# Interface Substitutions in an Antibody Fv Against a Tenacibaculum MazG Protein

The target was the NTP pyrophosphohydrolase MazG putative catalytic core domain-containing protein from Tenacibaculum, possibly represented by a single domain. Its site was largely helical and rich in charged side chains.

Target sequence: MTENEAIQKIQEELVKAESKHPFWPTDILHQIAIVNEESGEATRAALQYQYEKGELKEVQTELIQTAAMCIRMLKNLDL

Starting antibody Fv: VH: EVQLVQSGAEVKKPGASVKVSCKASGYNFEYQFFHWVRQAPGQGLEWIGYIFPNSGLTTYRRKFQGRVTMTADTSTSTVYMELSSLRSEDTAVYYCARDNYESEYIVIEYWGQGTLVTVSS VL: DVQVTQSPSSLSASVGDRVTITCRSSQSLTSKDGDNLLSWYLHKPGKAPQLLIYEASTRASGVPDRFSGSGSGTDFTLTISSLQPEDFATYYCQQYEYSPYTFGQGTKVEIK

Modelled complex:
Amino acid sequence: MTENEAIQKIQEELVKAESKHPFWPTDILHQIAIVNEESGEATRAALQYQYEKGELKEVQTELIQTAAMCIRMLKNLDL
Amino acid sequence: EVQLVQSGAEVKKPGASVKVSCKASGYNFEYQFFHWVRQAPGQGLEWIGYIFPNSGLTTYRRKFQGRVTMTADTSTSTVYMELSSLRSEDTAVYYCARDNYESEYIVIEYWGQGTLVTVSS
Amino acid sequence: DVQVTQSPSSLSASVGDRVTITCRSSQSLTSKDGDNLLSWYLHKPGKAPQLLIYEASTRASGVPDRFSGSGSGTDFTLTISSLQPEDFATYYCQQYEYSPYTFGQGTKVEIK
């Protein structure tokens, strides 16, 4: 996967999330919890790949979702 | 109620461009996925790409990359598809379409009436 | 790109027949949440396509219960339990797990 391919996939994941889950919490601890949930799923996918015959594709999917939620949180910070 | 109303039929010469419009009704235009799909005579349905109006994000099928441009105008709730460098094989009915409300995924449910584009010399 | 292939390309059947159409994907269409991202459309000449089934087996609103979908991963089936005169059409599967969201080549159902 090239850098440009990754960026495109992350953007696609972000707009899907915004369309299908339009409610974004206002509490910053809830927001970071969403990001941490996706990061935890990426860790689980990596452990499954390493030790449990998991697919590398699942690591890729969870990383894309984690990055998309980081962007979503950044877009919603009121600075 | 979702309705998608497309612009009228077009006749074009090879090498020209065509721009088809699709006016959407209903809520939340900016946060819906609008697809373009075509059907050439005697052929099946062919996905061209989509646009997400809020960000302007587009995704095009590779064979159309460089010839297709999709845009959106949120003030008129209208999406557009422009296809350039037309060839006779681009003769088709062009549909705009929108995803449904019930799925967590991008599932096309609502379709425009179609726009016939004829490319002839 | 993910290829989806329908079988048969065409068929002839009588009113009341059970009709089965298959769709095979070059890659698994199962999402991380276990959903199968395959839809079925009905298309008649001069009309817009109509969504019949999404997520492999969920019937769209207003679609008669004689239409059902099944399958997972790479192999999917649309079944019409008792063919009606209005079911003369071309049927398409579409995958939407991977962009670009490709259609099958179509299956033309002709009523004898």

HC and LC denote the binder's heavy and light chains, and residues without either prefix belong to the target. Numbering is sequential along each chain and follows no antibody scheme. Every structure and effect reported here was computed rather than measured.

In the starting model, the HC loops lay along the target from Q8 to H21, while the LC reached E38, E41, K57, E62 and Q65. Each mutant was made from the running best and compared with it.

## The HC loops and the charged surroundings

F to N at HC position 52, compared with the starting design, produced far looser predicted binding. HC F52 had rested against V15 and S19, whereas the mutant could not be placed reliably on the target. A small polar amide probably could not replace the ring's nonpolar cover over V15.

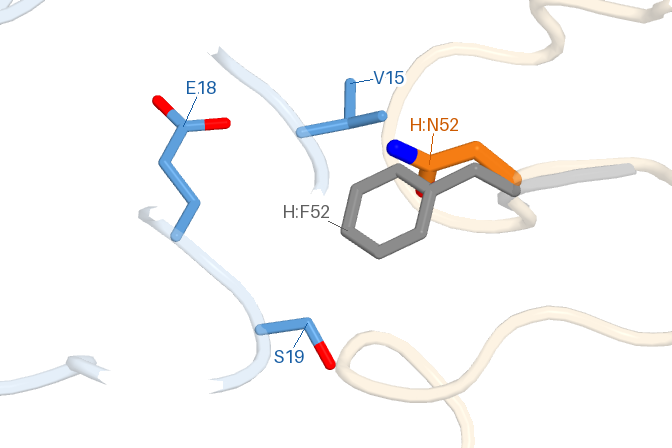
F to N at HC position 52, overlaid on the earlier pose near V15, E18 and S19, with the old side chain gray, the new one orange and target residues blue. Dashes in these pictures mark polar contacts in a single prediction; only those that persist from model to model count as bonds in the text.

D to E at HC position 99 with K to Y at LC position 32 pushed predicted binding sharply downward. HC D99 had formed a salt bridge with K20, and LC K32 had paired with E38, E41 and E62 while hydrogen bonding to Q65. No dependable complex emerged. Lengthening the acid or removing a positive charge from an acidic patch could each have been responsible.

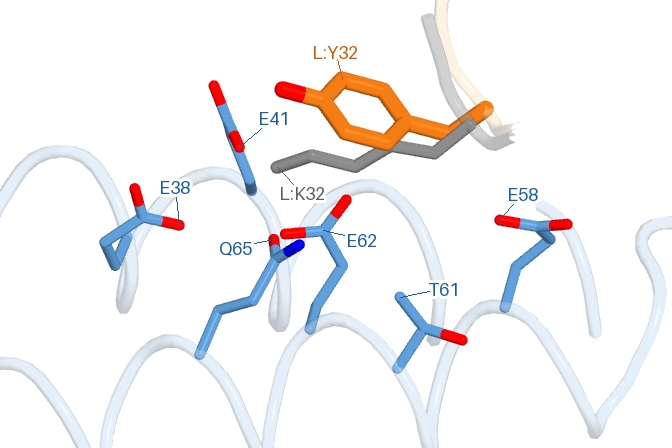
K to Y at LC position 32, overlaid on the earlier pose near E38, E41, E62 and Q65.

The mutant combining L to T at HC position 57 and Y to S at HC position 105 was classified as strongly reducing predicted affinity. HC L57 had lain against Q11, E12 and V15, and HC Y105 had made a backbone hydrogen bond to K20. The mutant's placement was uncertain. Both side chains shrank, plausibly costing contact surface or loop support.

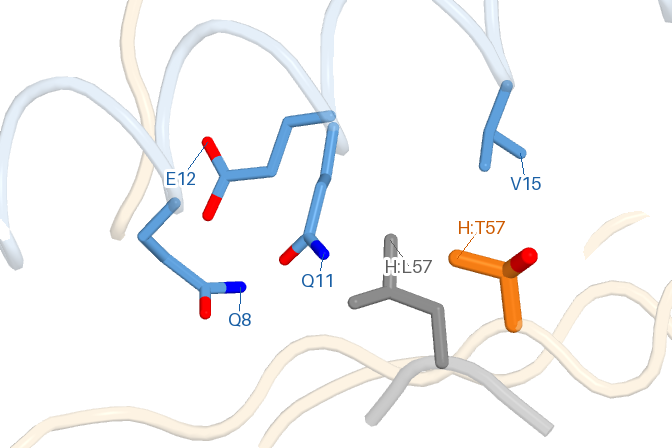
L to T at HC position 57, with Q8, Q11, E12 and V15.

T to N at HC position 58 produced looser predicted binding than the running best, still the starting design. HC T58 had only grazed Q8, and the mutant had no reliable orientation, so contacts did not explain the loss.

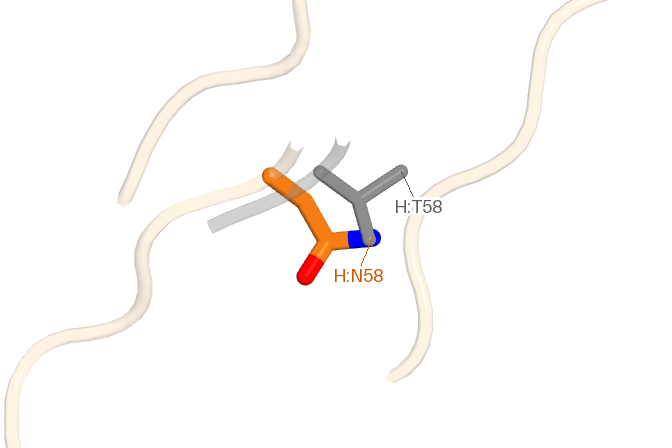
T to N at HC position 58.

## The CDR3 loops near K9 and K16

I to Q at HC position 106 with S to T at LC position 99 pushed predicted binding upward, and both were carried forward. HC Q106 leaned on K16 as isoleucine had, and LC T99, like serine, only brushed E12. These unchanged contacts did not reveal which substitution helped.

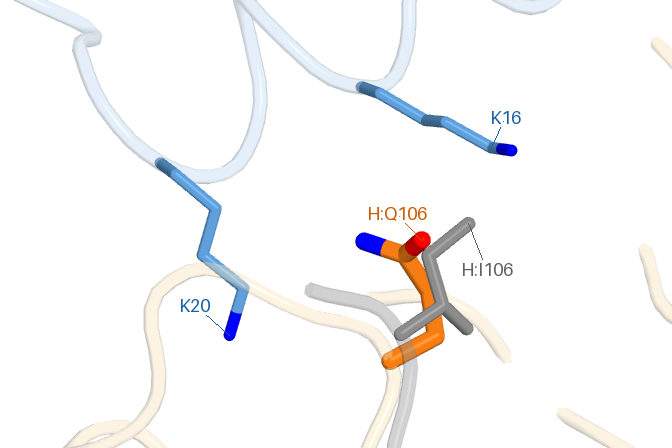
I to Q at HC position 106, with K16 and K20.

Y to D at LC position 98 was predicted to be affinity-enhancing and was retained. LC Y98, initially bonded to K57, had no consistent partner in the running best. The aspartate formed a salt bridge with K9, suggesting a benefit from complementary charge. LC T99 also gained a hydrogen bond to K9, and HC T59 settled against E12.

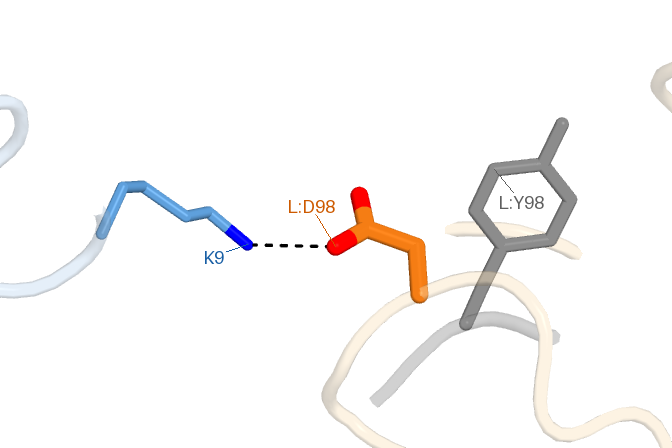
Y to D at LC position 98, with K9.

## CDR-H2 and its neighbours along the helix

Y to S at HC position 31 with Y to N at HC position 50 produced far looser modelled binding than the running best. HC Y31 had made a backbone hydrogen bond to S19, and HC Y50 had lightly contacted E12 and K16. The mutant lacked a trustworthy placement. Either ring may have supported the loops more than these modest contacts implied.

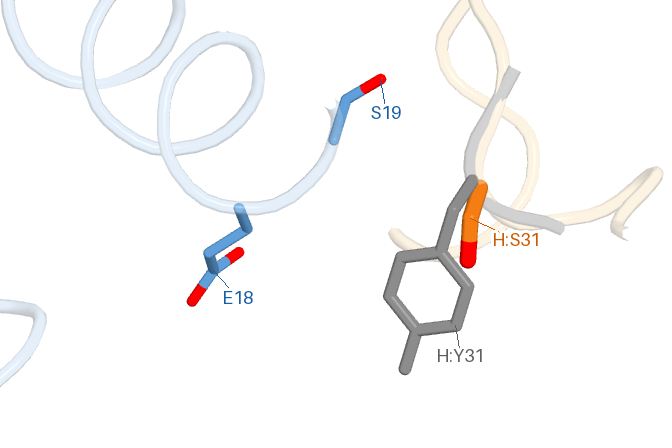
Y to S at HC position 31, with E18 and S19.

Y to F at HC position 50 with T to S at HC position 58 moved predicted binding upward, giving a new running best. HC F50 pressed against E12, which tyrosine had only skimmed, while HC S58 kept the backbone hydrogen bond to Q8 that threonine had by then acquired. LC T99 gained a backbone hydrogen bond to K9 and closer contact with E12. Removing the tyrosine hydroxyl may have allowed a snugger fit.

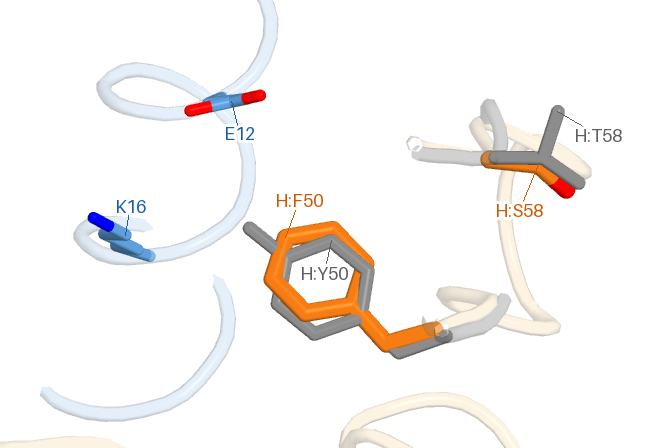
Y to F at HC position 50 and T to S at HC position 58, with E12 and K16.

The mutant carrying L to Y at HC position 57 and E to D at HC position 104 was predicted to be strongly affinity-reducing. HC Y57 kept leucine's contacts and added hydrogen bonds to Q8 and E12, but HC S58 lost its bond to Q8 and HC T59 lost its hold on E12. The shorter HC D104 gave up the hydrogen bond to H21 and merely grazed K20, while LC D98 came near the like-charged E12. The new contacts apparently did not repay this disruption.

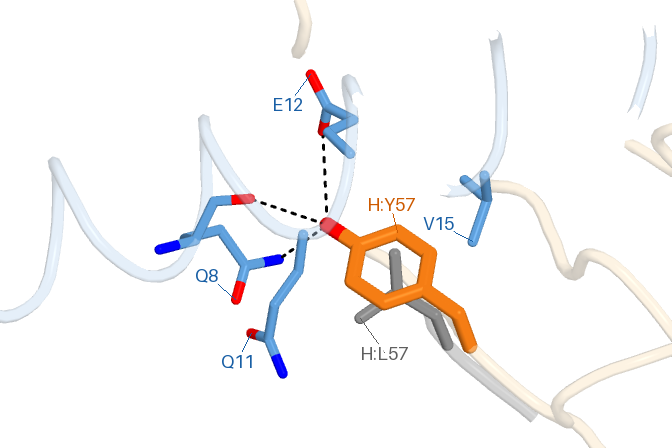
L to Y at HC position 57, with Q8, Q11, E12 and V15.

F to Y at HC position 50, compared with the running best, produced looser predicted binding. Close packing against E12 reverted to glancing contact with E12 and K16. This reversal isolated the hydroxyl as unfavorable here, perhaps because it was hard to accommodate beside the helix.

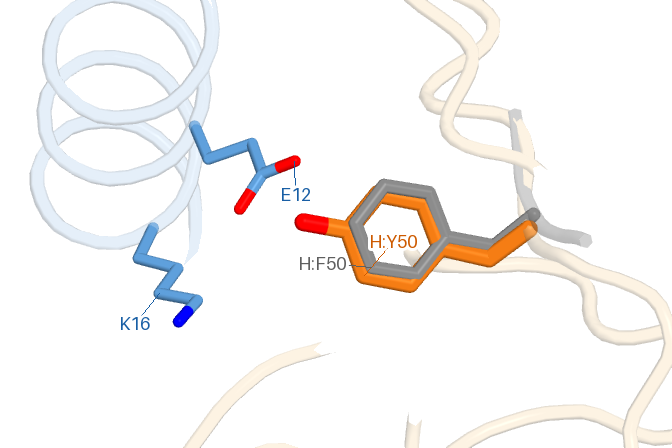
F to Y at HC position 50, with E12 and K16.

F to K at HC position 52 pushed expected binding steeply downward. With the ring that had covered V15 and S19 gone, no reliable arrangement was found. A flexible, charged side chain seemed as poorly suited to this patch as asparagine.

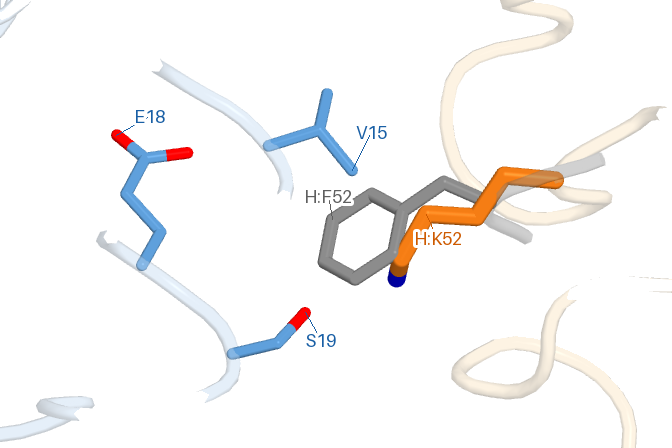
F to K at HC position 52, with V15, E18 and S19.

F to V at HC position 52 was classified as reducing predicted affinity. Valine maintained contact with V15 but no longer reached S19. Together with the larger losses for asparagine and lysine, this suggested that the position needed both nonpolar character and size.

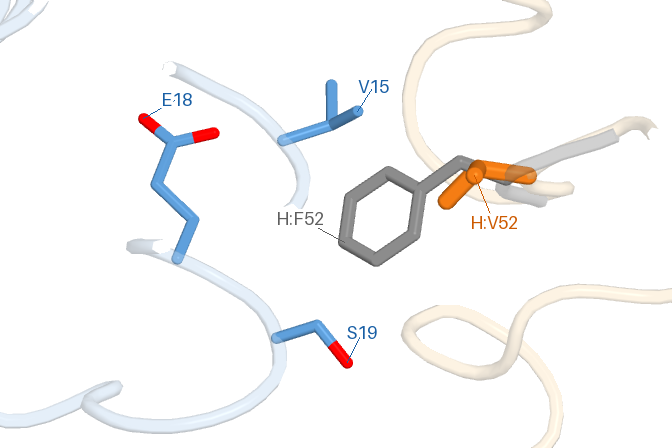
F to V at HC position 52, with V15, E18 and S19.

S to Y at HC position 58 produced far looser computed binding than the running best. The backbone hydrogen bond to Q8 gave way to marginal contact, HC F50 lost its packing against E12, and HC E104 lost its bond to H21. The bulky ring may have shifted how the whole HC sat.

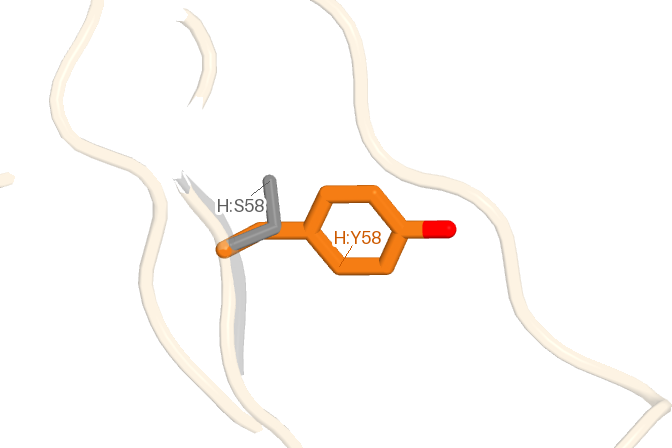
S to Y at HC position 58.

## Contacts around K16, K20 and Q8

Q to Y at HC position 32 with Y to R at LC position 101 drove predicted binding far downward. The original residues had only brushed S19 and K16, respectively, and the mutant could not be positioned with confidence. Repulsion between arginine and K16 was plausible, but could not be separated from the effect of the added ring.

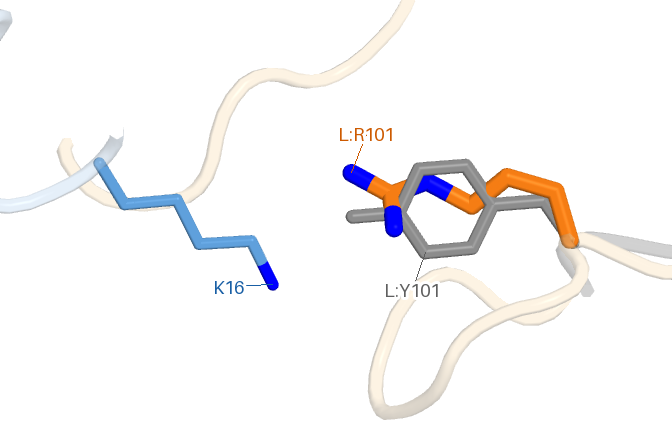
Y to R at LC position 101, with K16.

Q to I at HC position 106 was predicted to be affinity-enhancing and was carried forward. The restored isoleucine also lay against K16, perhaps better matching the lysine's hydrocarbon stem. HC Y105 regained its backbone hydrogen bond to K20, although HC F50 lost its packing against E12 and HC E104 its bond to H21. The result hinted that LC T99 had driven the earlier paired gain, though the background had since changed.

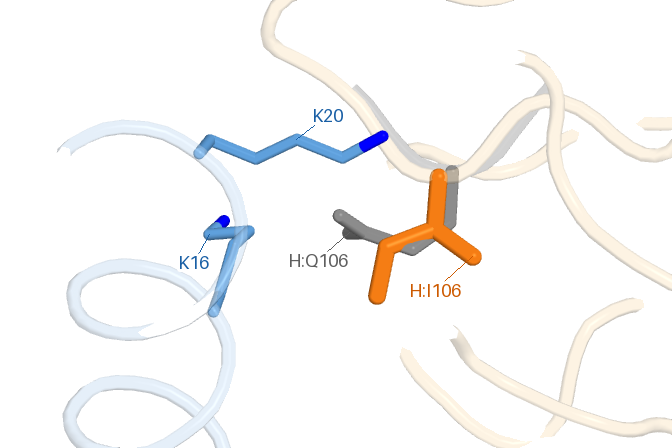
Q to I at HC position 106, with K16 and K20.

S to W at HC position 103, compared with the running best, produced looser predicted binding. Its backbone hydrogen bond to K20 persisted and HC E104 recovered its bond to H21, but HC Y105 lost its bond to K20. The large indole may have distorted the loop around that lysine.

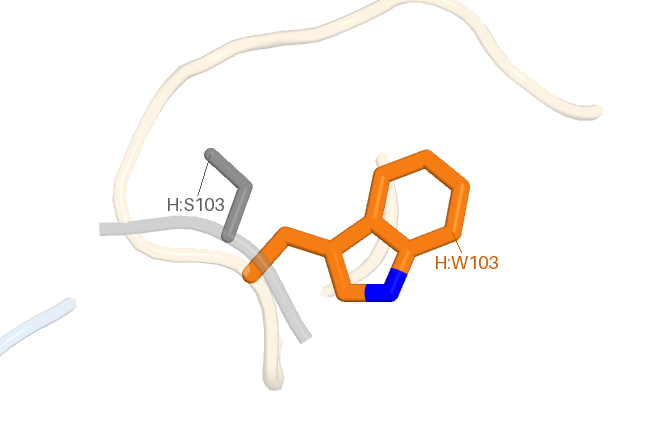
S to W at HC position 103.

S to G at HC position 58 pushed modelled binding sharply downward. The backbone hydrogen bond to Q8 remained and HC E104 regained its bond to H21, so the contacts offered no explanation. Glycine may have left the loop too flexible.

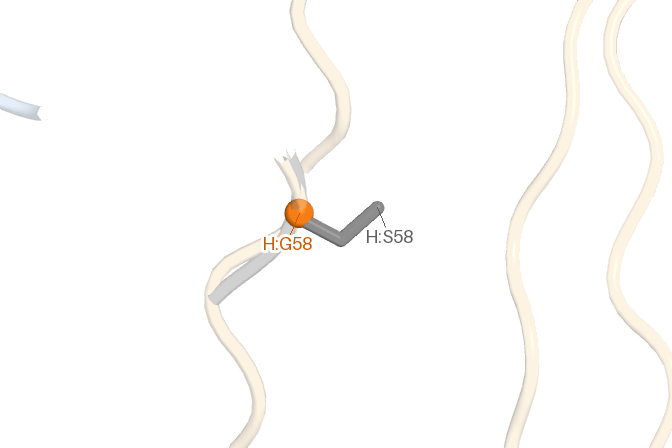
S to G at HC position 58.

## The interface as a whole

The best design overall carried Y to F at HC position 50, T to S at HC position 58, Y to D at LC position 98 and S to T at LC position 99. Its predicted binding was far better than that of the start, and its interface was modelled with confidence.

Final sequence: VH: EVQLVQSGAEVKKPGASVKVSCKASGYNFEYQFFHWVRQAPGQGLEWIGFIFPNSGLSTYRRKFQGRVTMTADTSTSTVYMELSSLRSEDTAVYYCARDNYESEYIVIEYWGQGTLVTVSS VL: DVQVTQSPSSLSASVGDRVTITCRSSQSLTSKDGDNLLSWYLHKPGKAPQLLIYEASTRASGVPDRFSGSGSGTDFTLTISSLQPEDFATYYCQQYEDTPYTFGQGTKVEIK

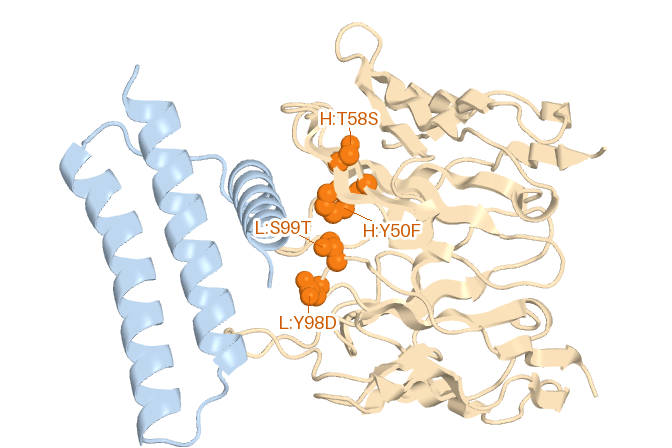
The final complex, with the target pale blue, the binder pale orange and side chains that differ from the start as orange spheres.

The predictions favored nonpolar cover over the helix around V15 and K16, supplied by HC F33, HC F52, HC L57 and HC I106. A large hydrophobic ring was preferred at HC position 52, and phenylalanine over tyrosine at HC position 50. Near Q8 and E12, the favored design used small hydroxyl-bearing residues: HC S58, HC T59 and LC T99.

Around this core, the predictions favored complementary charge: LC D98 with K9, HC D99 with K20, LC E97 with K57, and LC K32 with E38 and E62. Backbone hydrogen bonds tied HC Y31 to S19, and HC N100, HC S103 and HC Y105 to K20. The predictions disfavored smaller or polar replacements at HC position 52, glycine, asparagine or tyrosine at HC position 58, and tryptophan at HC position 103. They also argued against judging a substitution by its own contacts without checking what its neighbours lost.